The target is primosomal replication protein N from Betaproteobacteria.

Target sequence: MSTNKVDLFATITAKEVLRYSPSGMPVLKFSVEHGSEQMEAKNQRRVMLNLDCVVLGDKAVELDQIEVGQTLSLCGFLMNKGVRSKWPVFNVQGFDKN

Starting binder, a nanobody numbered sequentially along its chain: EVKLVESGGGLVQPGGSLRLSCAASGSDIDFLEDGWYRQTPGKQRDLVADIYFDDLIYYGDSVKGRFTISRDNTKNTVYLQMNSLKPEDTAVYYCYGFDFDLDAYWGQGTQVTVSS

Backbone model:
């Protein structure tokens, strides 16, 4: 079993227009910003992350109603944006408002 | 340039089987969603089946239990195994791919005819 699970507390910084796949699957692309302090090698380090995201289905329709600037608890997994891209996209499977 | 090519269509008797293939050429594209539609003259087109990048699968009600969609990522090919074929399955079958830039690609179609 291989694990690819990410939980992230993040603020929406941008949203694209809600789109639909050929099968009618709602798809929303958006961007988030995360900041935290993490312990690494016994030092507390300030972490800042900007991350491109995609969400599918009913959650895409729900997230489309959330304003840019809102902070969410996100869960999902990471993958490359494409075969030749080194840049990750966060595939969001669920979220909660905070 | 991404190009989708269907194959495997033809004439078959009721109760028979066919396997459709949809081969993607172009080395740069990962699809978020692959699938099959069919179009019958005088009827609305049907979504037959789709498969997502994470292997989530959907079947149309009229084909569920008889058709199986699968994907071979090493060959960039999507398959539709059609069993227990009925005259109402007669249609032109189109494959499609939907990439992570939300662009859609369509095949040219392959005819499937089910008749005795």
């Amino acid at each position: 079993m291989s694990t690819n699970k990410v939980d992230l507390f993040a603020t929406i910084t941008a949203k694209e227009v809600l789109r639909y796949s050929p099968s009618g699957m709602p798809v929303l692309k958006f961007s988030v910003e995360h900041g935290s302090e993490q312990m690494e090698a016994k030092n507390q380090r300030r972490v800042m992350l900007n991350l491109d995201c995609v969400v599918l289905g009913d959650k895409a329709v729900e997230l489309d109603q959330i304003e840019v600037g809102q902070t969410l608890s996100l869960c999902g997994f990471l993958m490359n944006k494409g075969v030749r891209s080194k840049w990750p996209v966060f595939n969001v499977q669920g979220f909660d408002k905070n | 340039e991404v190009k989708l090519v269907e194959s495997g269509g033809g004439l078959v008797q009721p109760g028979g089987s066919l396997r459709l293939s949809c081969a993607a050429s172009g080395s740069d594209i990962d699809f978020l969603e692959d699938g099959w539609y069919r179009q019958t003259p005088g009827k609305q087109r049907d979504l037959v089946a789709d498969i997502y990048f994470d292997d989530l699968i959907y079947y149309g009600d009229s084909v569920k239990g008889r058709f199986t969609i699968s994907r071979d990522n090493t060959k960039n090919t999507v398959y539709l195994q059609m069993n227990s074929l009925k005259p109402e399955d007669t249609a032109v079958y189109y494959c499609y791919g939907f990439d992570f830039d939300l662009d859609a690609y369509w095949g040219q179609g392959t005819q499937v005819t089910v008749s005795s």

The structures and all reported effects on binding come from computation, not experiment.

All told, the variant combining phenylalanine 100 to methionine with aspartate 101 to threonine is predicted to bind far more weakly than the starting design. In the binder's CDR3 loop, Phe100 rests against target Met79 and Asp101 grazes target Lys29. The variant cannot be placed reliably on the target, so neither mutation can be singled out, and both are discarded.

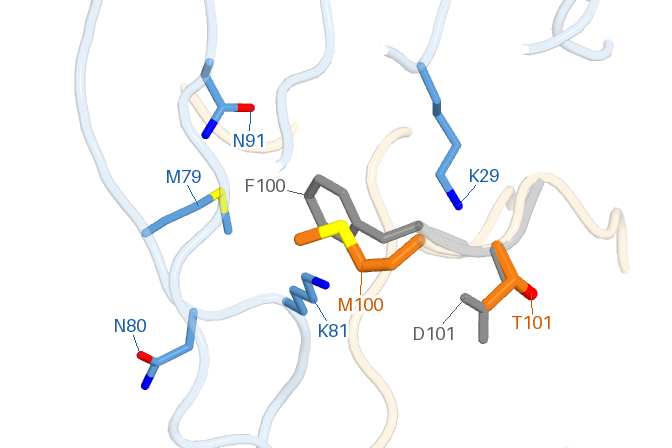
Phenylalanine 100 to methionine and aspartate 101 to threonine, overlaid on the earlier pose near target Lys29 and Met79, with old side chains gray, new ones orange and target residues blue. These views use one predicted model apiece and draw its polar contacts as dashes; only those that persist from model to model count as bonds in the text.

The predicted effect of phenylalanine 100 to tryptophan is favorable. Tryptophan keeps the contact with target Met79, and its backbone gains a hydrogen bond to target Lys29. The larger ring probably fills this partly hydrophobic site better, and the variant becomes the best design so far.

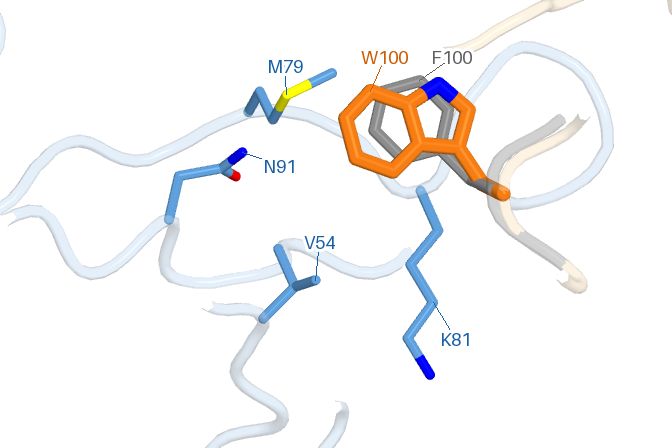
Phenylalanine 100 to tryptophan, beside target Val54, Met79, Lys81 and Asn91.

Tyrosine 52 to phenylalanine with tyrosine 96 to leucine weakens modelled binding. The new side chains still meet target Met25 and Pro22, respectively, but position 52 in CDR2 loses its hydroxyl and its hydrogen bond to target Ser23. Binder Glu33 also loses a bond to the Ser23 backbone, while binder Tyr37 gains one. This rearrangement may be costly here, and the pair is dropped.

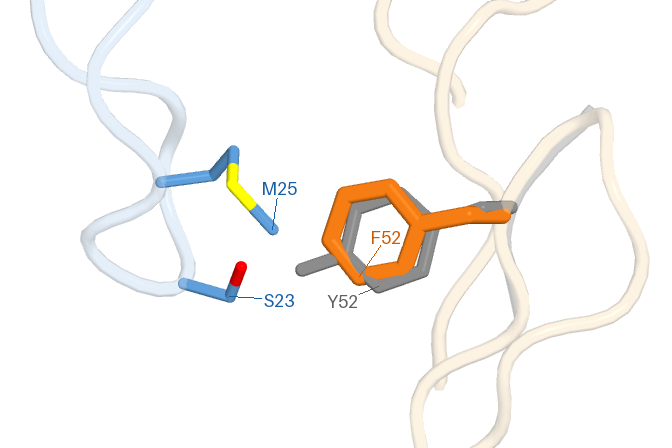
Tyrosine 52 to phenylalanine, beside target Ser23 and Met25.

The mutations tyrosine 52 to phenylalanine, aspartate 54 to asparagine and phenylalanine 98 to tryptophan severely compromise predicted affinity. Binder Trp98 extends beyond target Ser21 and Pro22 to Arg19, Tyr20 and Val27, while binder Asn54 only brushes the target. However, position 52 again loses its hydrogen bond, binder Trp100 trades target Met79 for Val54, and binder Leu102 leaves target Val27. The bulkier ring may displace its neighbors. None of the three is kept.

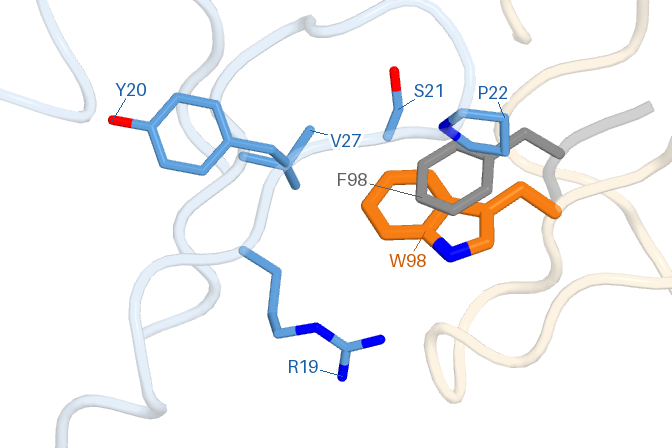
Phenylalanine 98 to tryptophan, against target Arg19 to Pro22 and Val27.

Should leucine 32 to isoleucine and phenylalanine 98 to tryptophan be adopted, the target is expected to be held far more weakly. Binder Trp98 spans target Arg19 to Pro22, but position 32 in CDR1 loses its faint contact with target Val27 and Leu56. These small changes hardly explain so large a decline, and the variant is set aside.

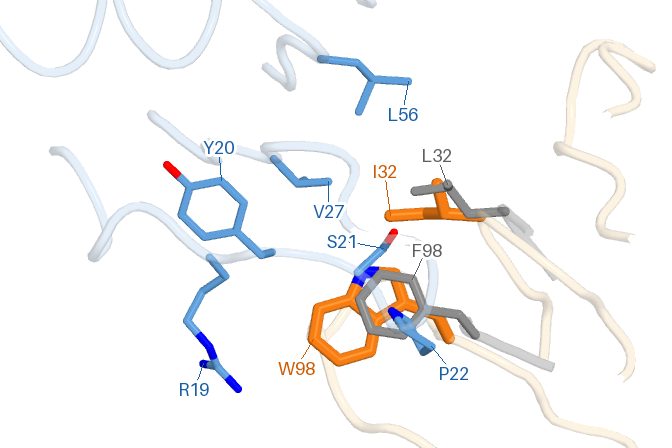
Phenylalanine 98 to tryptophan and leucine 32 to isoleucine, near target Arg19 to Pro22, Val27 and Leu56.

On its own, phenylalanine 98 to tryptophan is predicted to bind more weakly than the best design so far. The ring again adds target Arg19, Tyr20 and Val27 to its contacts, so covering more surface does not ensure a better fit. The mutation is not kept, although this milder decline suggests that its companions in the two preceding variants add costs of their own.

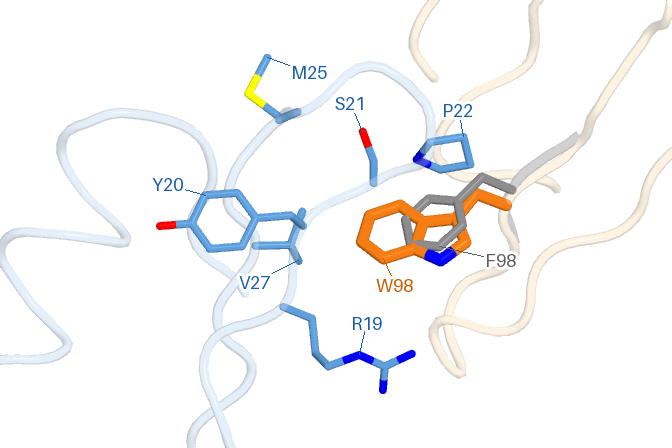
Phenylalanine 98 to tryptophan, with target Arg19 to Pro22, Met25 and Val27.

Together, isoleucine 29 to aspartate, phenylalanine 53 to valine, phenylalanine 98 to tryptophan and leucine 102 to tyrosine have a favorable computed effect. In CDR1, Asp29 replaces a marginal contact with target Val83 by a salt bridge to target Lys81, whose backbone now bonds to that of binder Asp30. Position 53 shifts from target Phe77 to Met79. Binder Tyr102 stays against target Arg19 and Lys29 but exchanges its hydrogen bond to Arg19 for one to Glu16. It also vacates target Val27, which binder Trp98 reaches, so the two CDR3 mutations may accommodate each other. All four are carried forward, with the credit shared.

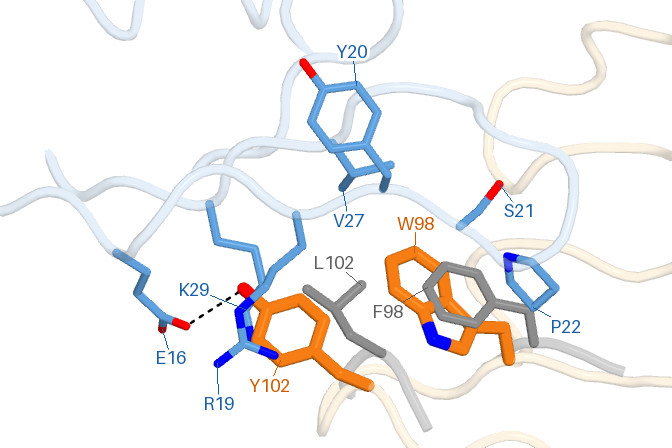
Phenylalanine 98 to tryptophan and leucine 102 to tyrosine, near target Glu16, Arg19 to Pro22, Val27 and Lys29.

Combining aspartate 28 to methionine, glutamate 33 to proline, leucine 56 to methionine and tyrosine 96 to alanine greatly weakens predicted binding. No dependable pose emerges. Proline cannot reproduce the hydrogen bonds from binder Glu33 to target Ser21 and Ser23, and alanine offers target Pro22 little surface. These are likelier causes than the changes at the lightly engaged positions 28 and 56, but all four are rejected.

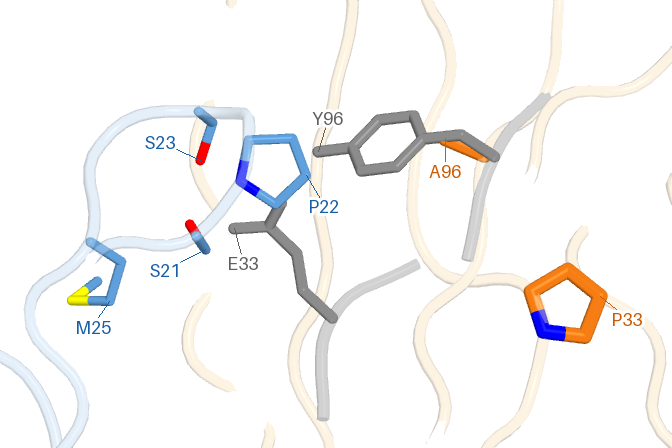
Glutamate 33 to proline and tyrosine 96 to alanine, overlaid on the earlier pose near target Ser21, Pro22, Ser23 and Met25.

The mutations leucine 32 to isoleucine and tyrosine 96 to leucine boost predicted affinity. Binder Ile32 turns a glancing contact with target Val27 into steady hydrophobic packing, and binder Leu96 still covers target Pro22. Binder Tyr52 gains a hydrogen bond to target Ser21, although the Asp29 salt bridge disappears. Both mutations appeared earlier in weaker variants, so their value seems to depend on their surroundings. This is now the best design so far.

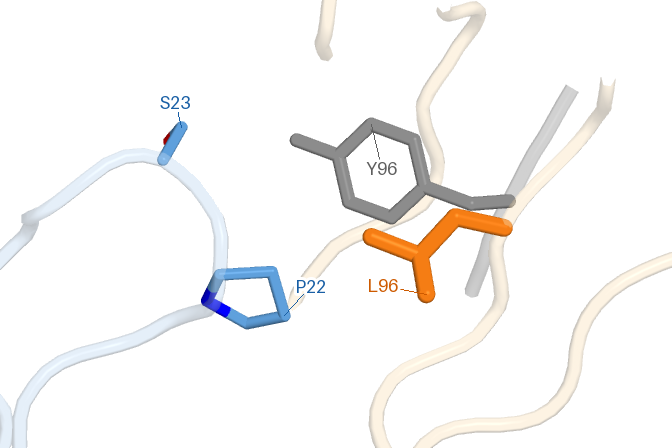
Tyrosine 96 to leucine, beside target Pro22 and Ser23.

Should tryptophan 98 to phenylalanine be adopted, the modelled hold on the target will loosen. The smaller ring keeps target Ser21 and Pro22 but gives up Arg19, Tyr20 and Val27. Tryptophan therefore stays. The residue that was a liability in the earlier background is an asset in this one, plausibly because its neighbors have changed.

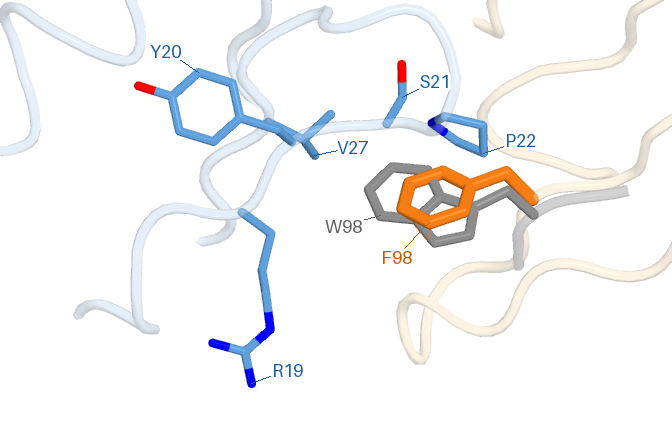
Tryptophan 98 to phenylalanine, near target Arg19 to Pro22 and Val27.

Overall, the variant with aspartate 29 to serine, leucine 96 to serine and tyrosine 102 to leucine is predicted to bind much more weakly. Position 29 loses a hydrogen bond to target Ser85, and the small, polar Ser96 no longer reaches target Pro22. Position 102 regains its backbone bond to target Arg19 but loses the bond to Glu16. The losses appear to outweigh the gains, and the variant is discarded.

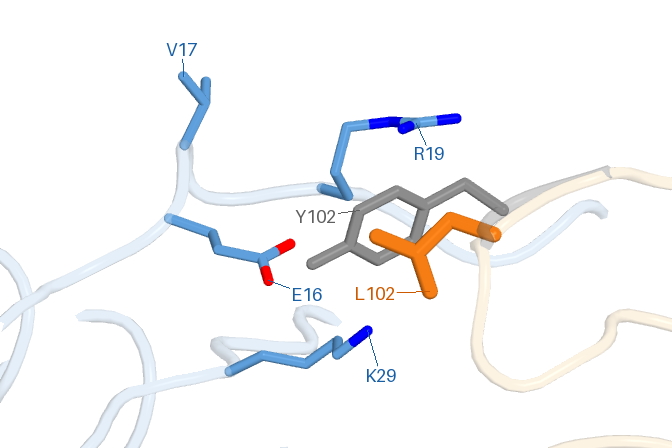
Tyrosine 102 to leucine, with target Glu16, Val17, Arg19 and Lys29.

For tyrosine 52 to threonine with leucine 96 to phenylalanine, the predicted effect is unfavorable. Binder Phe96 maintains contact with target Pro22, but the short threonine keeps only target Met25, forfeiting Leu56 and the hydrogen bonds to Ser21 and Ser23. Loss of the ring at 52 is the likelier cause, though it is not tested alone. Neither mutation is retained.

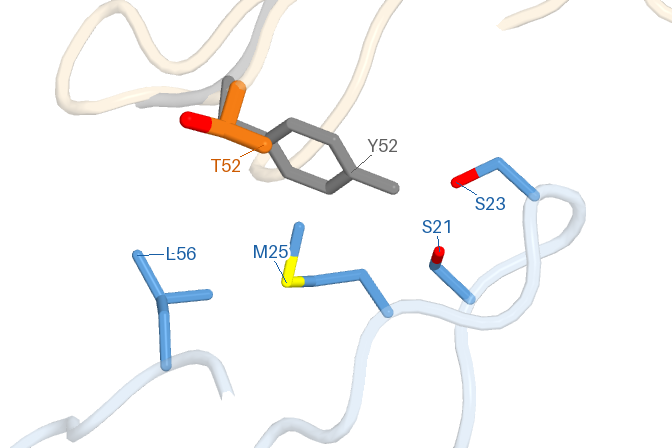
Tyrosine 52 to threonine, near target Ser21, Ser23, Met25 and Leu56.

Introducing aspartate 28 to tryptophan, tyrosine 52 to leucine and tyrosine 102 to leucine sharply weakens computed binding, leaving no credible pose. The variant removes two hydrogen-bonding rings and puts a bulky one where an acid skirted target Gly82 to Ser85. Any of these could contribute, and the best design so far stands.

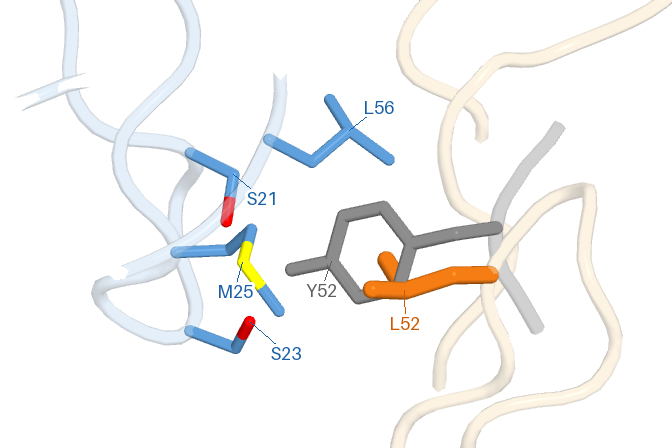
Tyrosine 52 to leucine, near target Ser21, Ser23, Met25 and Leu56.

The tryptophan 100 to aspartate mutation heavily compromises predicted affinity. Aspartate preserves the backbone hydrogen bond to target Lys29 and forms salt bridges with Lys29 and Lys81, but abandons the packing against target Val54, Lys81 and Val89. Despite the flanking lysines, this site evidently values a large nonpolar surface above a matching charge, so Trp100 remains.

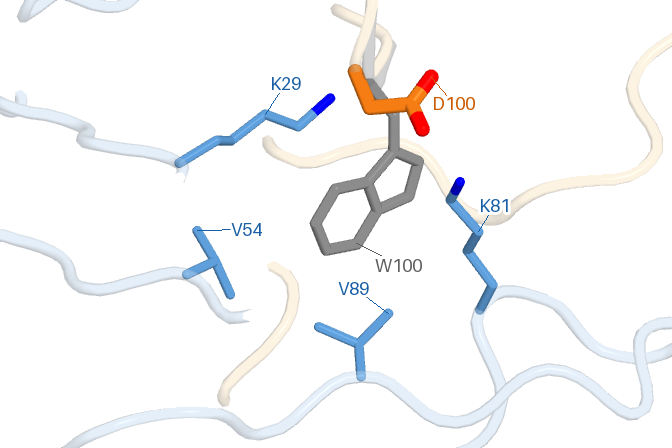
Tryptophan 100 to aspartate, among target Lys29, Val54, Lys81 and Val89.

With tyrosine 52 to phenylalanine, aspartate 54 to asparagine and isoleucine 57 to lysine, the target is expected to be held more tightly. Binder Phe52 loses both serine hydrogen bonds but keeps its ring against target Met25 and Leu56. Binder Asn54 touches the target only lightly, and position 57 has no steady contact before or after. Meanwhile, binder Ser27 gains a hydrogen bond to target Arg84, and binder Glu33 one to the Ser23 backbone. The contacts do not clearly account for the gain, but all three mutations are kept.

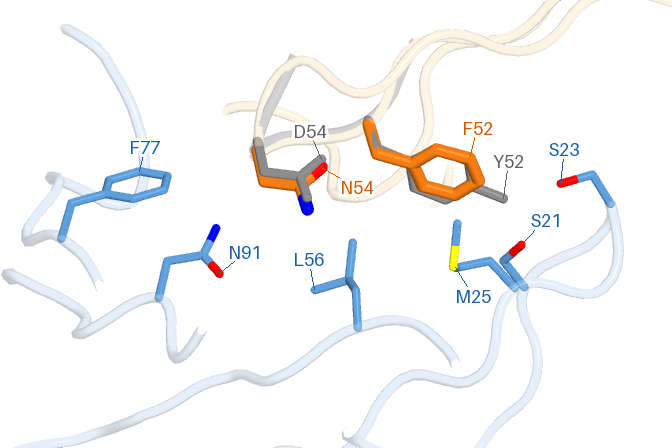
Tyrosine 52 to phenylalanine and aspartate 54 to asparagine, near target Ser21, Ser23, Met25, Leu56, Phe77 and Asn91.

Taken together, aspartate 30 to glutamate, isoleucine 32 to asparagine, aspartate 50 to asparagine and tyrosine 58 to tryptophan are predicted to bind the target far more weakly. Beforehand, these binder positions engage target Lys81 and Gly82, Val27, Ser23 and Met25, respectively. Afterwards, no trustworthy pose remains. A polar amide facing Val27 is one plausible cause among several, and the variant is dropped.

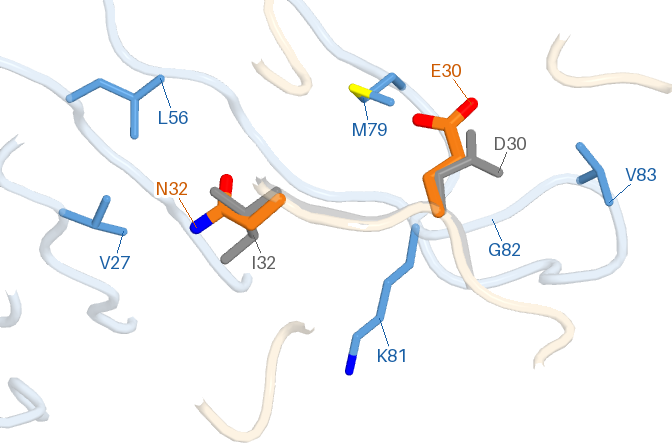
Aspartate 30 to glutamate and isoleucine 32 to asparagine, near target Val27, Leu56, Met79 and Lys81 to Val83.

The best design overall is the variant that introduces Phe52, Asn54 and Lys57. It has a confidently modelled interface and is predicted to bind far better than the starting design.

Final sequence: EVKLVESGGGLVQPGGSLRLSCAASGSDDDFIEDGWYRQTPGKQRDLVADIFVNDLKYYGDSVKGRFTISRDNTKNTVYLQMNSLKPEDTAVYYCLGWDWDYDAYWGQGTQVTVSS

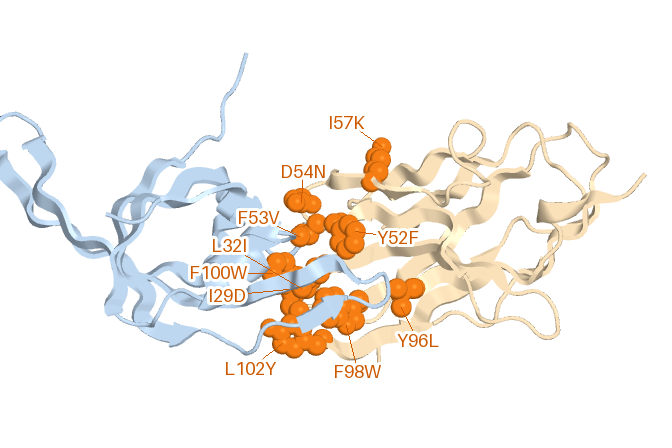
The final complex, with the target pale blue, the binder pale orange and side chains that differ from the start as orange spheres.

For this target, the predictions favor large aromatic side chains in CDR3: Trp100 against target Val54, Val89 and the flanking lysines, Trp98 across target Arg19 to Pro22, and Tyr102 bonding to target Glu16. The advantage of Trp98 depends on its neighbors. Hydrophobic residues suit binder position 96 over target Pro22, position 32 against Val27 and position 53 against Met79. At 52, an aromatic ring facing target Met25 and Leu56 appears to matter more than a hydroxyl. Polar partners complete the interface, with binder Glu33 and Asp50 bonding to target Ser23, and the aspartates at 28 to 30 meeting the basic target loop from Lys81 to Ser85.

The predictions disfavor trading the ring at 100 for a charge. Less conclusively, because the mutations come in groups, they also disfavor small side chains at 96, nonaromatic ones at 52, a polar residue at 32 and proline at 33.